Student: The target, a YHS domain-containing (seleno)protein from Marinobacter, has a tryptophan sitting on one of its helices. What does a nanobody need to bind the surface around it?

The target sequence is: MGVTWRFASAENRAKFETNPEAYAPVYGGYCAWAVSQGYLAKGDPKHWTVRDGKLYLNYNQDIQDRWLADTENFIRLGNENWPAVLER

The starting nanobody is: QVQLVESGGGLVQAGGSLRLSCAASGSSISEYVMGWYRQAPGKQRDFLAVINIGGTRNYADSVKGRFTISRDNAKNTAYLQMNSLKVEDTAVYYCAAIEFGEDLTEYWGQGTQVTVSS

This is the structural model for those sequences.
């Protein structure tokens, strides 16, 4: 329950929240799950995930859980669709 | 705008198969990403599978290889073929239609019970 919201440390969370430009999200801050499906939806900074040094945002908690259930495939698909999805 | 009704649930022995249907009305499913989810008593709703407009499919690791999502736009229906069912698959299964825009909108069915007995 409480683990979904943890940065690796409180220090890393504070750095992100005070300097978000230095931690620019992938996909321009759009919802990572939506990009994986070939669409755009807004990303919510409250629903962040850091993986392999990259910051991903998702639309809400349900979408974030969906993305996390198959993260490697959704990242692969998102990378295939980005940035071409912007031209839709 | 779209209304979804799931069917095909029921009681099945472990190792068996079921095919769930999600009949849509009010809008064509050709405009939506379609998905399947489940919720067991006392647990959060779990993602199972999605199929996008172009036909690309994604599955949760727990069902990959056993479940297949499909869509038939002419019948305005999405499907979930469930093979090699386990007792752990017992849950209420929900269909969703996902509409993308600046806000993401999800339309949900009422669910169909699947019970897998050993």
């Amino acid at each position: 329950m409480g683990v979904t919201w943890r940065f690796a440390s409180a220090e890393n969370r504070a750095k992100f929240e005070t300097n978000p430009e230095a931690y620019a999200p992938v996909y321009g801050g759009y919802c990572a799950w939506a990009v994986s499906q070939g669409y755009l939806a807004k990303g919510d900074p409250k629903h962040w995930t850091v993986r392999d040094g990259k910051l991903y945002l998702n639309y809400n908690q349900d979408i974030q859980d969906r993305w996390l259930a198959d993260t490697e495939n959704f990242i692969r698909l998102g990378n295939e669709n980005w940035p071409a999805v912007l031209e839709r | 705008q779209v209304q979804l009704v799931e069917s095909g649930g029921g009681l099945v022995q472990a190792g068996g198969s079921l095919r769930l249907s999600c009949a849509a009305s009010g809008s064509s499913i050709s405009e939506y990403v379609m998905g399947w989810y489940r919720q067991a008593p006392g647990k959060q709703r779990d993602f199972l599978a999605v199929i996008n407009i172009g036909g690309t499919r994604n599955y949760a690791d727990s069902v990959k290889g056993r479940f297949t999502i499909s869509r038939d736009n002419a019948k305005n229906t999405a499907y979930l073929q469930m093979n090699s069912l386990k007792v752990e698959d017992t849950a209420v299964y929900y269909c969703a239609a996902i509409e993308f825009g600046e806000d993401l909108t999800e339309y949900w069915g009422q669910g169909t019970q699947v019970t897998v007995s050993s």

Tutor: That tryptophan is W33. Each trial mutates the best design so far, the incumbent, beginning with a nanobody that has no reliable placement on the target. The structures and binding effects, however plausible, are computed predictions rather than measurements. Numbering runs sequentially along each chain, not by an antibody scheme.

Student: True or false: V50I+I53R+N58D, in the binder's CDR2 loop, would outperform the starting design.

Tutor: False, it is predicted to underperform. Neither version settles convincingly on the target, so contacts cannot explain the loss. The starting design stays.

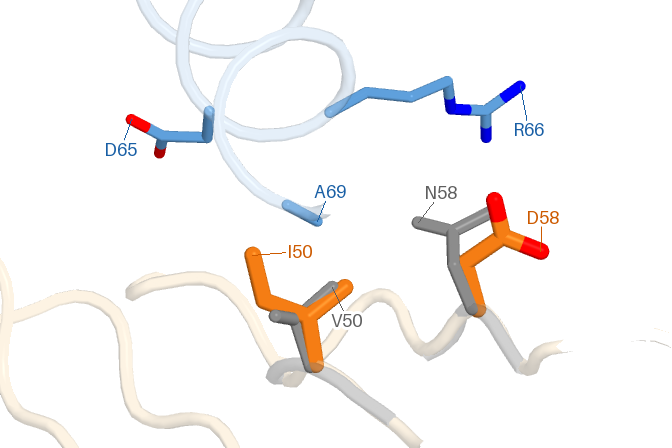
Binder mutations N58D+V50I near target D65, R66 and A69, with the old binder laid onto the new pose, old side chains gray, new ones orange and target residues blue. Only one of the repeated predictions is pictured each time, with dashes for its possible hydrogen bonds; the description keeps to bonds found in a majority of the models.

Student: Explain briefly how T56F+F100L+L104F, spanning CDR2 and CDR3, changes binding.

Tutor: It erodes predicted binding. Adding two aromatic rings and removing another still yields no dependable interface, and the set is dropped.

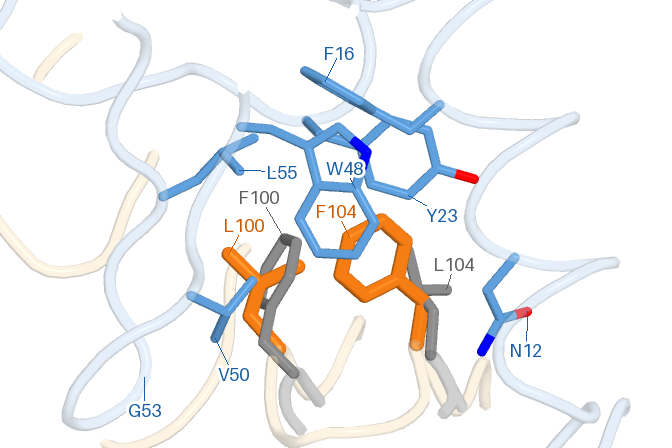
L104F+F100L near target F16, Y23 and W48, with the old binder laid onto the new pose.

Student: Does F100P+D103S+L104F, all in CDR3, compromise recognition of the target?

Tutor: Yes, predicted recognition suffers, and the placement remains uncertain. Both sets containing L104F lose, but neither isolates it.

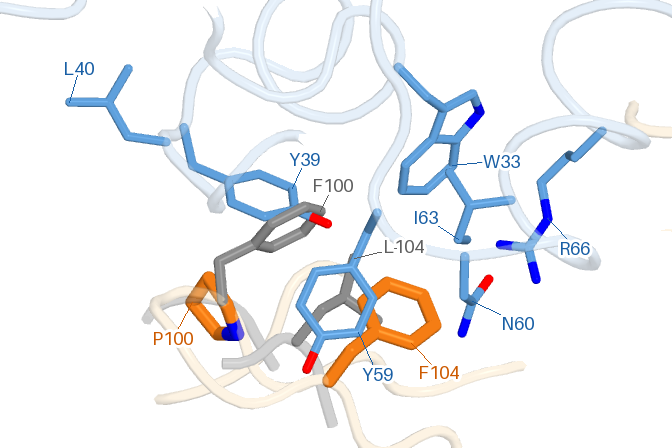
L104F+F100P with target W33, Y39, Y59 and I63.

Student: How should E31I+N58T+L104I rank against the incumbent?

Tutor: Far above it in predicted binding, so it takes over. A defined interface now appears. The binder's I104 in CDR3 nestles against target A41, Y59 and I63, its T58 in CDR2 rests on target D70 and F74, and its I31 in CDR1 grazes target Y39. Isoleucine's branching may suit that first, largely nonpolar patch, but no single mutation can claim the gain.

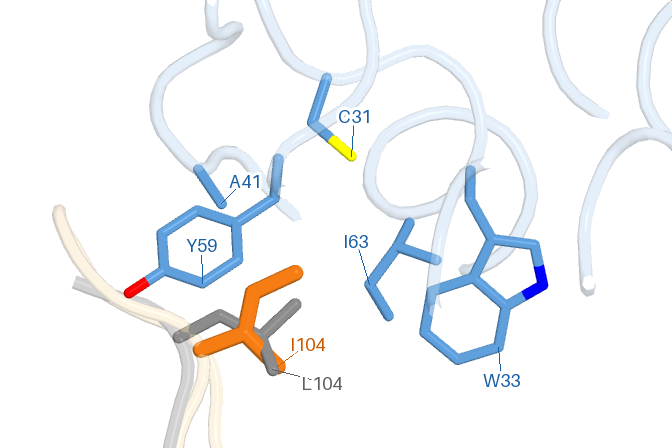
L104I with target W33, A41, Y59 and I63.

Student: True or false: I98T in CDR3 would outperform the incumbent.

Tutor: True, it is predicted to bind better and is carried forward. Isoleucine lies against target W33, whereas threonine only brushes it. A smaller, more polar side chain perhaps lets the loop settle beside the ring, though the lighter contact alone does not explain the gain.

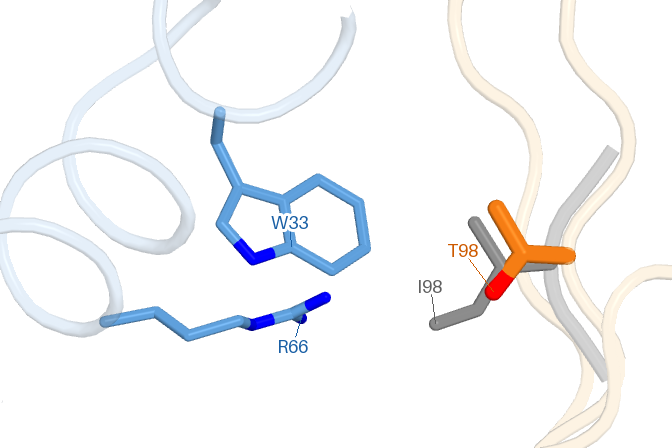
I98T with target W33 and R66.

Student: What does T98V+I104A+E106M do to binding?

Tutor: It erodes predicted binding severely, and the binder loses its reliable placement. In CDR3, valine removes the hydroxyl near target W33, alanine cuts back the side chain covering target A41, Y59 and I63, and methionine cannot replace E106's salt bridge to target R66. Any of these could outweigh removing a negative charge near target D62.

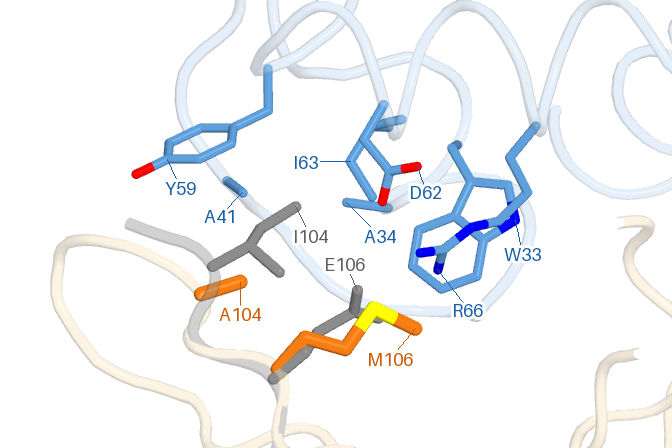
I104A+E106M near target A41, Y59, I63 and R66, with the variant laid onto the earlier design's pose.

Student: Does I53T in CDR2 compromise recognition?

Tutor: No, predicted recognition is essentially unaffected. A glancing contact with target Y39 becomes a hydrogen bond, and binder E106 no longer sits close to target D62. The new bond may only repay the cost of displacing water. The incumbent keeps I53.

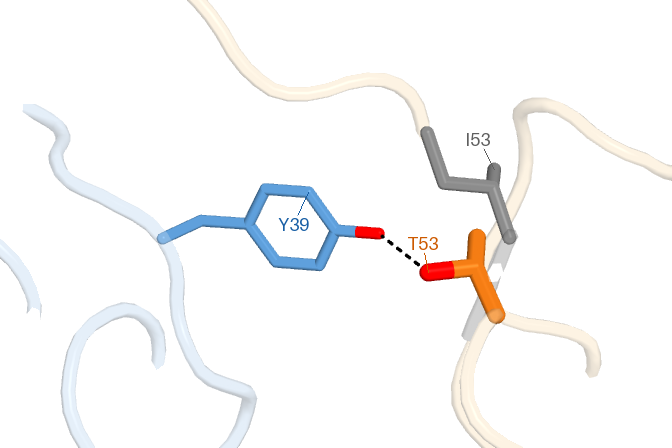
I53T with target Y39.

Student: Where does S28P+R57T+T58S rank?

Tutor: About level with the incumbent in the predictions, so it is not adopted. Binder positions 28 in CDR1 and 57 in CDR2 make no lasting contact before or after. T58, which in this incumbent leans on target L77, becomes a serine that skims target D70, N73, F74 and L77.

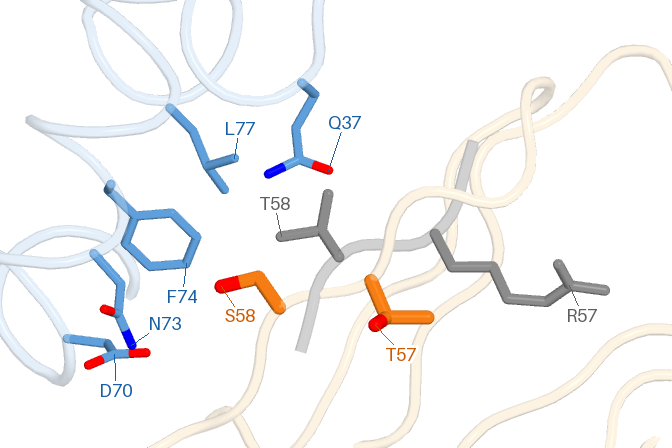
T58S+R57T with target D70, N73, F74 and L77.

Student: True or false: I53L+F100W+D103M would bind better than the incumbent.

Tutor: False, it is expected to do far worse, with no trustworthy placement. The incumbent's I53 only grazes target Y39, but its F100 fits against target W33, A34, Q37 and Y39, and its D103 forms a salt bridge with target K42 while touching and hydrogen bonding to target Y59. Tryptophan may be too bulky and methionine lacks the charge, but their effects cannot be separated here.

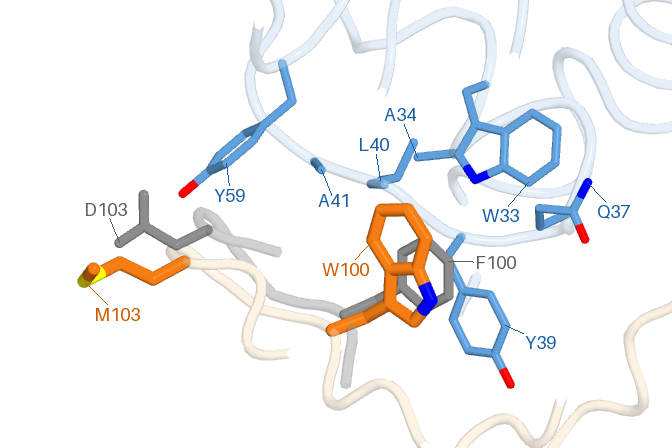
F100W+D103M with target W33, Q37, Y39 and Y59.

Student: How does D103G alone change binding?

Tutor: It weakens predicted binding. Glycine gives up the salt bridge to target K42 and the hydrogen bond to target Y59, leaving faint contact with target A41 and Y59. The aspartate probably anchors CDR3, and glycine may also loosen the loop.

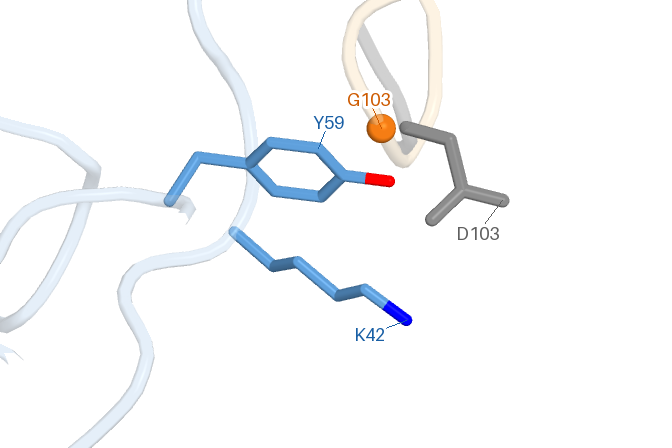
D103G with target K42 and Y59.

Student: Does F100A compromise recognition?

Tutor: Yes, modelled recognition declines. Alanine makes no stable contact where the ring meets target W33, A34, Q37 and Y39. Binder F47 and V50 pick up target Q37, and binder T98 picks up target Y39, but these apparently cannot replace the ring's broad nonpolar surface.

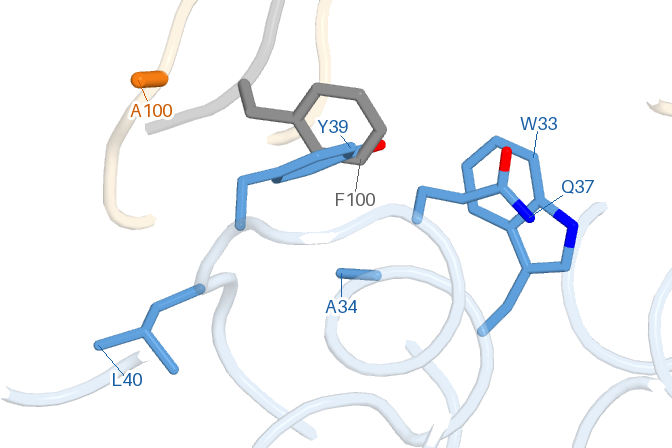
F100A with target W33, A34, Q37 and Y39.

Student: How should V33I+V50A+Y59W, in the binder's CDR1 and CDR2, be ranked?

Tutor: Level in predicted binding, so the incumbent stays. Binder position 33 still rests on target Y39, and 50 still brushes target Q37. Binder position 59 bonds to target N73 through its backbone, which may explain why another ring is tolerated. New contacts from binder F47 to target W33 and binder T58 to target Q37 bring no net gain.

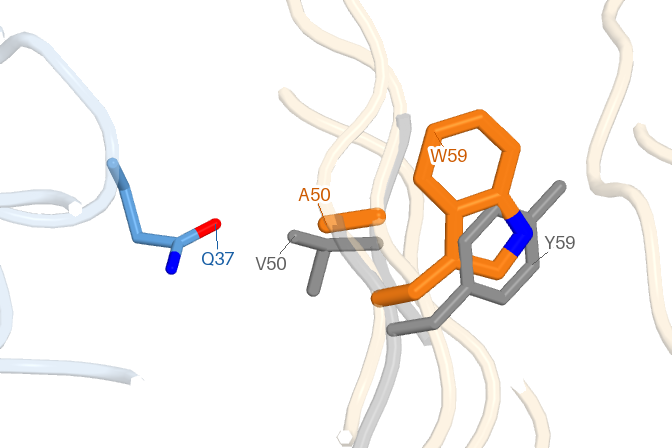
Y59W+V50A with target Q37.

Student: True or false: E99D+E102D+D103G in CDR3 would outperform the incumbent.

Tutor: False, it falls far behind in the predictions. Binder position 99 has no lasting contact either way, but 102 loses its packing and backbone hydrogen bond with target K42, and 103 again loses its bonds to target K42 and Y59. The drop exceeds that of D103G alone, suggesting that shortening the neighboring acids adds harm, at least when D103 is missing.

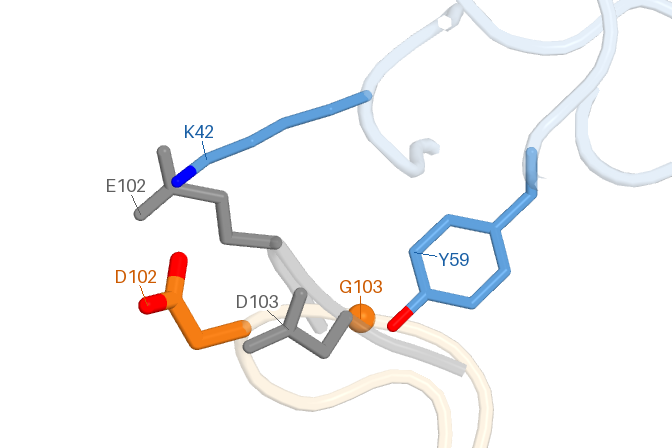
D103G+E102D with target K42 and Y59.

Student: Explain how T56D+R57T+T58S in CDR2 changes binding.

Tutor: It boosts predicted binding, and this variant becomes the incumbent. Two previously idle binder positions engage: D56 lies against target L77, and the T57 backbone hydrogen bonds to target N73. Position 58 trades target L77 for D70 and F74, and also bonds to N73. Elsewhere, binder V33 shifts from target Y39 to Q37, while binder F47 and V50 gain target A69 and F74 respectively. Since R57T+T58S only ties when paired with S28P, D56 may help reseat the loop, though it is never tested alone.

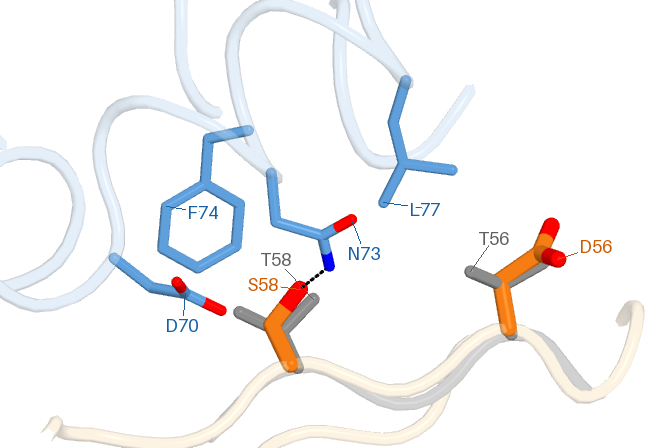
T58S+T56D near target D70, N73, F74 and L77, with the old binder laid onto the new pose.

Student: Does I29L+I53T+E99D compromise recognition?

Tutor: No, the prediction is about the same, and the incumbent stands. Binder positions 29 in CDR1 and 99 in CDR3 still have no regular partner. T53 again hydrogen bonds to target Y39 without evident benefit, even with binder V33 and N52 gaining contact with target Y39 and Q37.

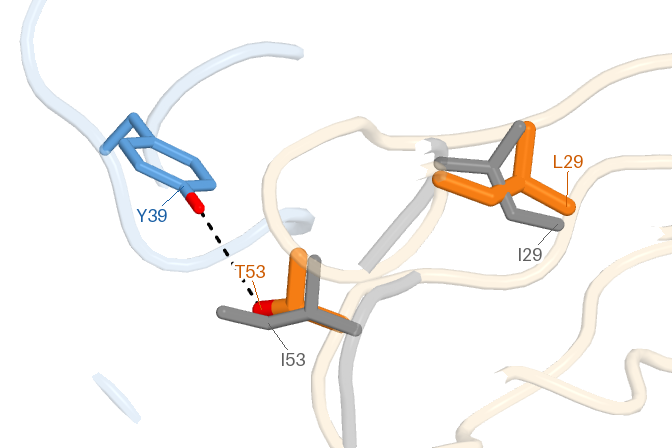
I53T+I29L with target Y39.

Student: Where would you rank I29L+E102D+E106D?

Tutor: Level with the incumbent, as modelled. Binder position 29 stays out of contact, and 102, by now only grazing target K42, does so with either acid. D106 preserves the salt bridge to target R66, although it sits near the like charge of target D62. Nothing carries forward.

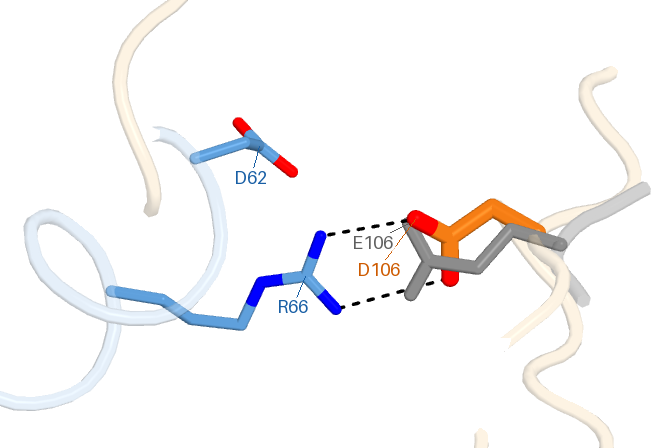
E106D with target D62 and R66.

Student: True or false: the binder with Y59H+F100Y+E106D would outperform the incumbent.

Tutor: False, its predicted binding is far worse. Binder H59 keeps the backbone bond, now to target D70, and D106 behaves as before. Y100 retains the phenylalanine's contacts and adds a hydrogen bond to target W33. That tryptophan gains binder F47 and V50 but loses T98, and binder S58 loses its packing on target D70. As E106D is tolerated in the previous trial, suspicion falls on Y59H, F100Y or the combination. An added hydroxyl might shift the fit, but the contacts do not settle it.

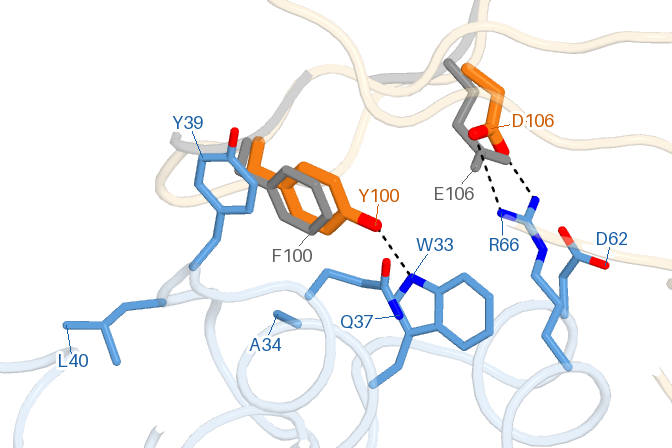
F100Y+E106D with target W33, Y39, D62 and R66.

Student: How does E99D+E102D+E106D change binding?

Tutor: It leaves predicted binding about as it is, so the incumbent remains. Binder position 99 stays idle, 102 loses its slight touch on target K42, and D106 still pairs with target R66 near D62. With D103 present, this design seems to tolerate shorter acids.

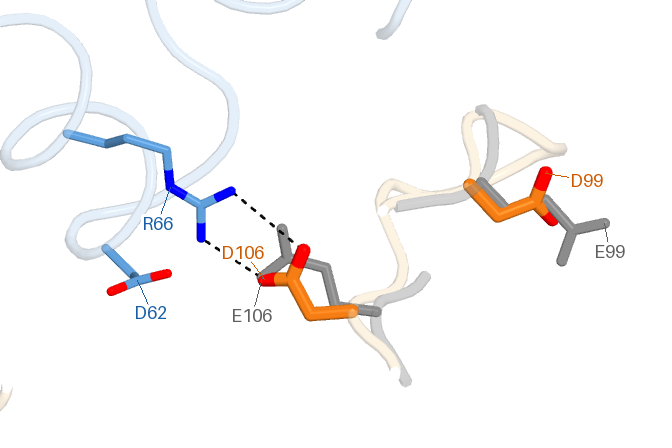
E106D+E99D with target D62 and R66.

Student: Which design is best overall?

Tutor: The one carrying E31I+T56D+R57T+N58S+I98T+L104I relative to the start. It is predicted to bind far better than the starting nanobody, with a confidently modelled interface.

Its sequence is: QVQLVESGGGLVQAGGSLRLSCAASGSSISIYVMGWYRQAPGKQRDFLAVINIGGDTSYADSVKGRFTISRDNAKNTAYLQMNSLKVEDTAVYYCAATEFGEDITEYWGQGTQVTVSS

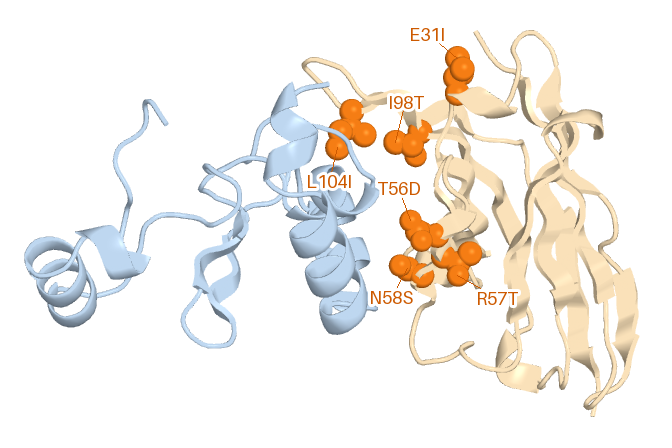
The whole final complex, with the target pale blue, the binder pale orange and side chains that differ from the start as orange spheres.

Student: So what does this target want from a binder?

Tutor: The predictions favor a CDR3 that combines fitted nonpolar side chains with well-placed acids. That means phenylalanine at 100 against target W33, A34, Q37 and Y39, isoleucine at 104 against target A41, Y59 and I63, and a modest threonine at 98 beside target W33. Aspartate at 103 serves target K42 and Y59, while either acid at 106 pairs with target R66.

In CDR2, they favor the short polar run D56, T57 and S58 along target D70, N73, F74 and L77. The framework contributes too, with binder Y37 hydrogen bonding to target R66, F47 lying against target R66, A69 and F74, and K64 pairing with target D70.

They argue against stripping the side chains from binder positions 100 or 103. Less certainly, because those mutations come in groups, they disfavor a larger or more polar ring at 100, alanine at 104 and loss of the charge at 106. An extra hydrogen bond, as at binder position 53, is not by itself a reason to expect tighter binding.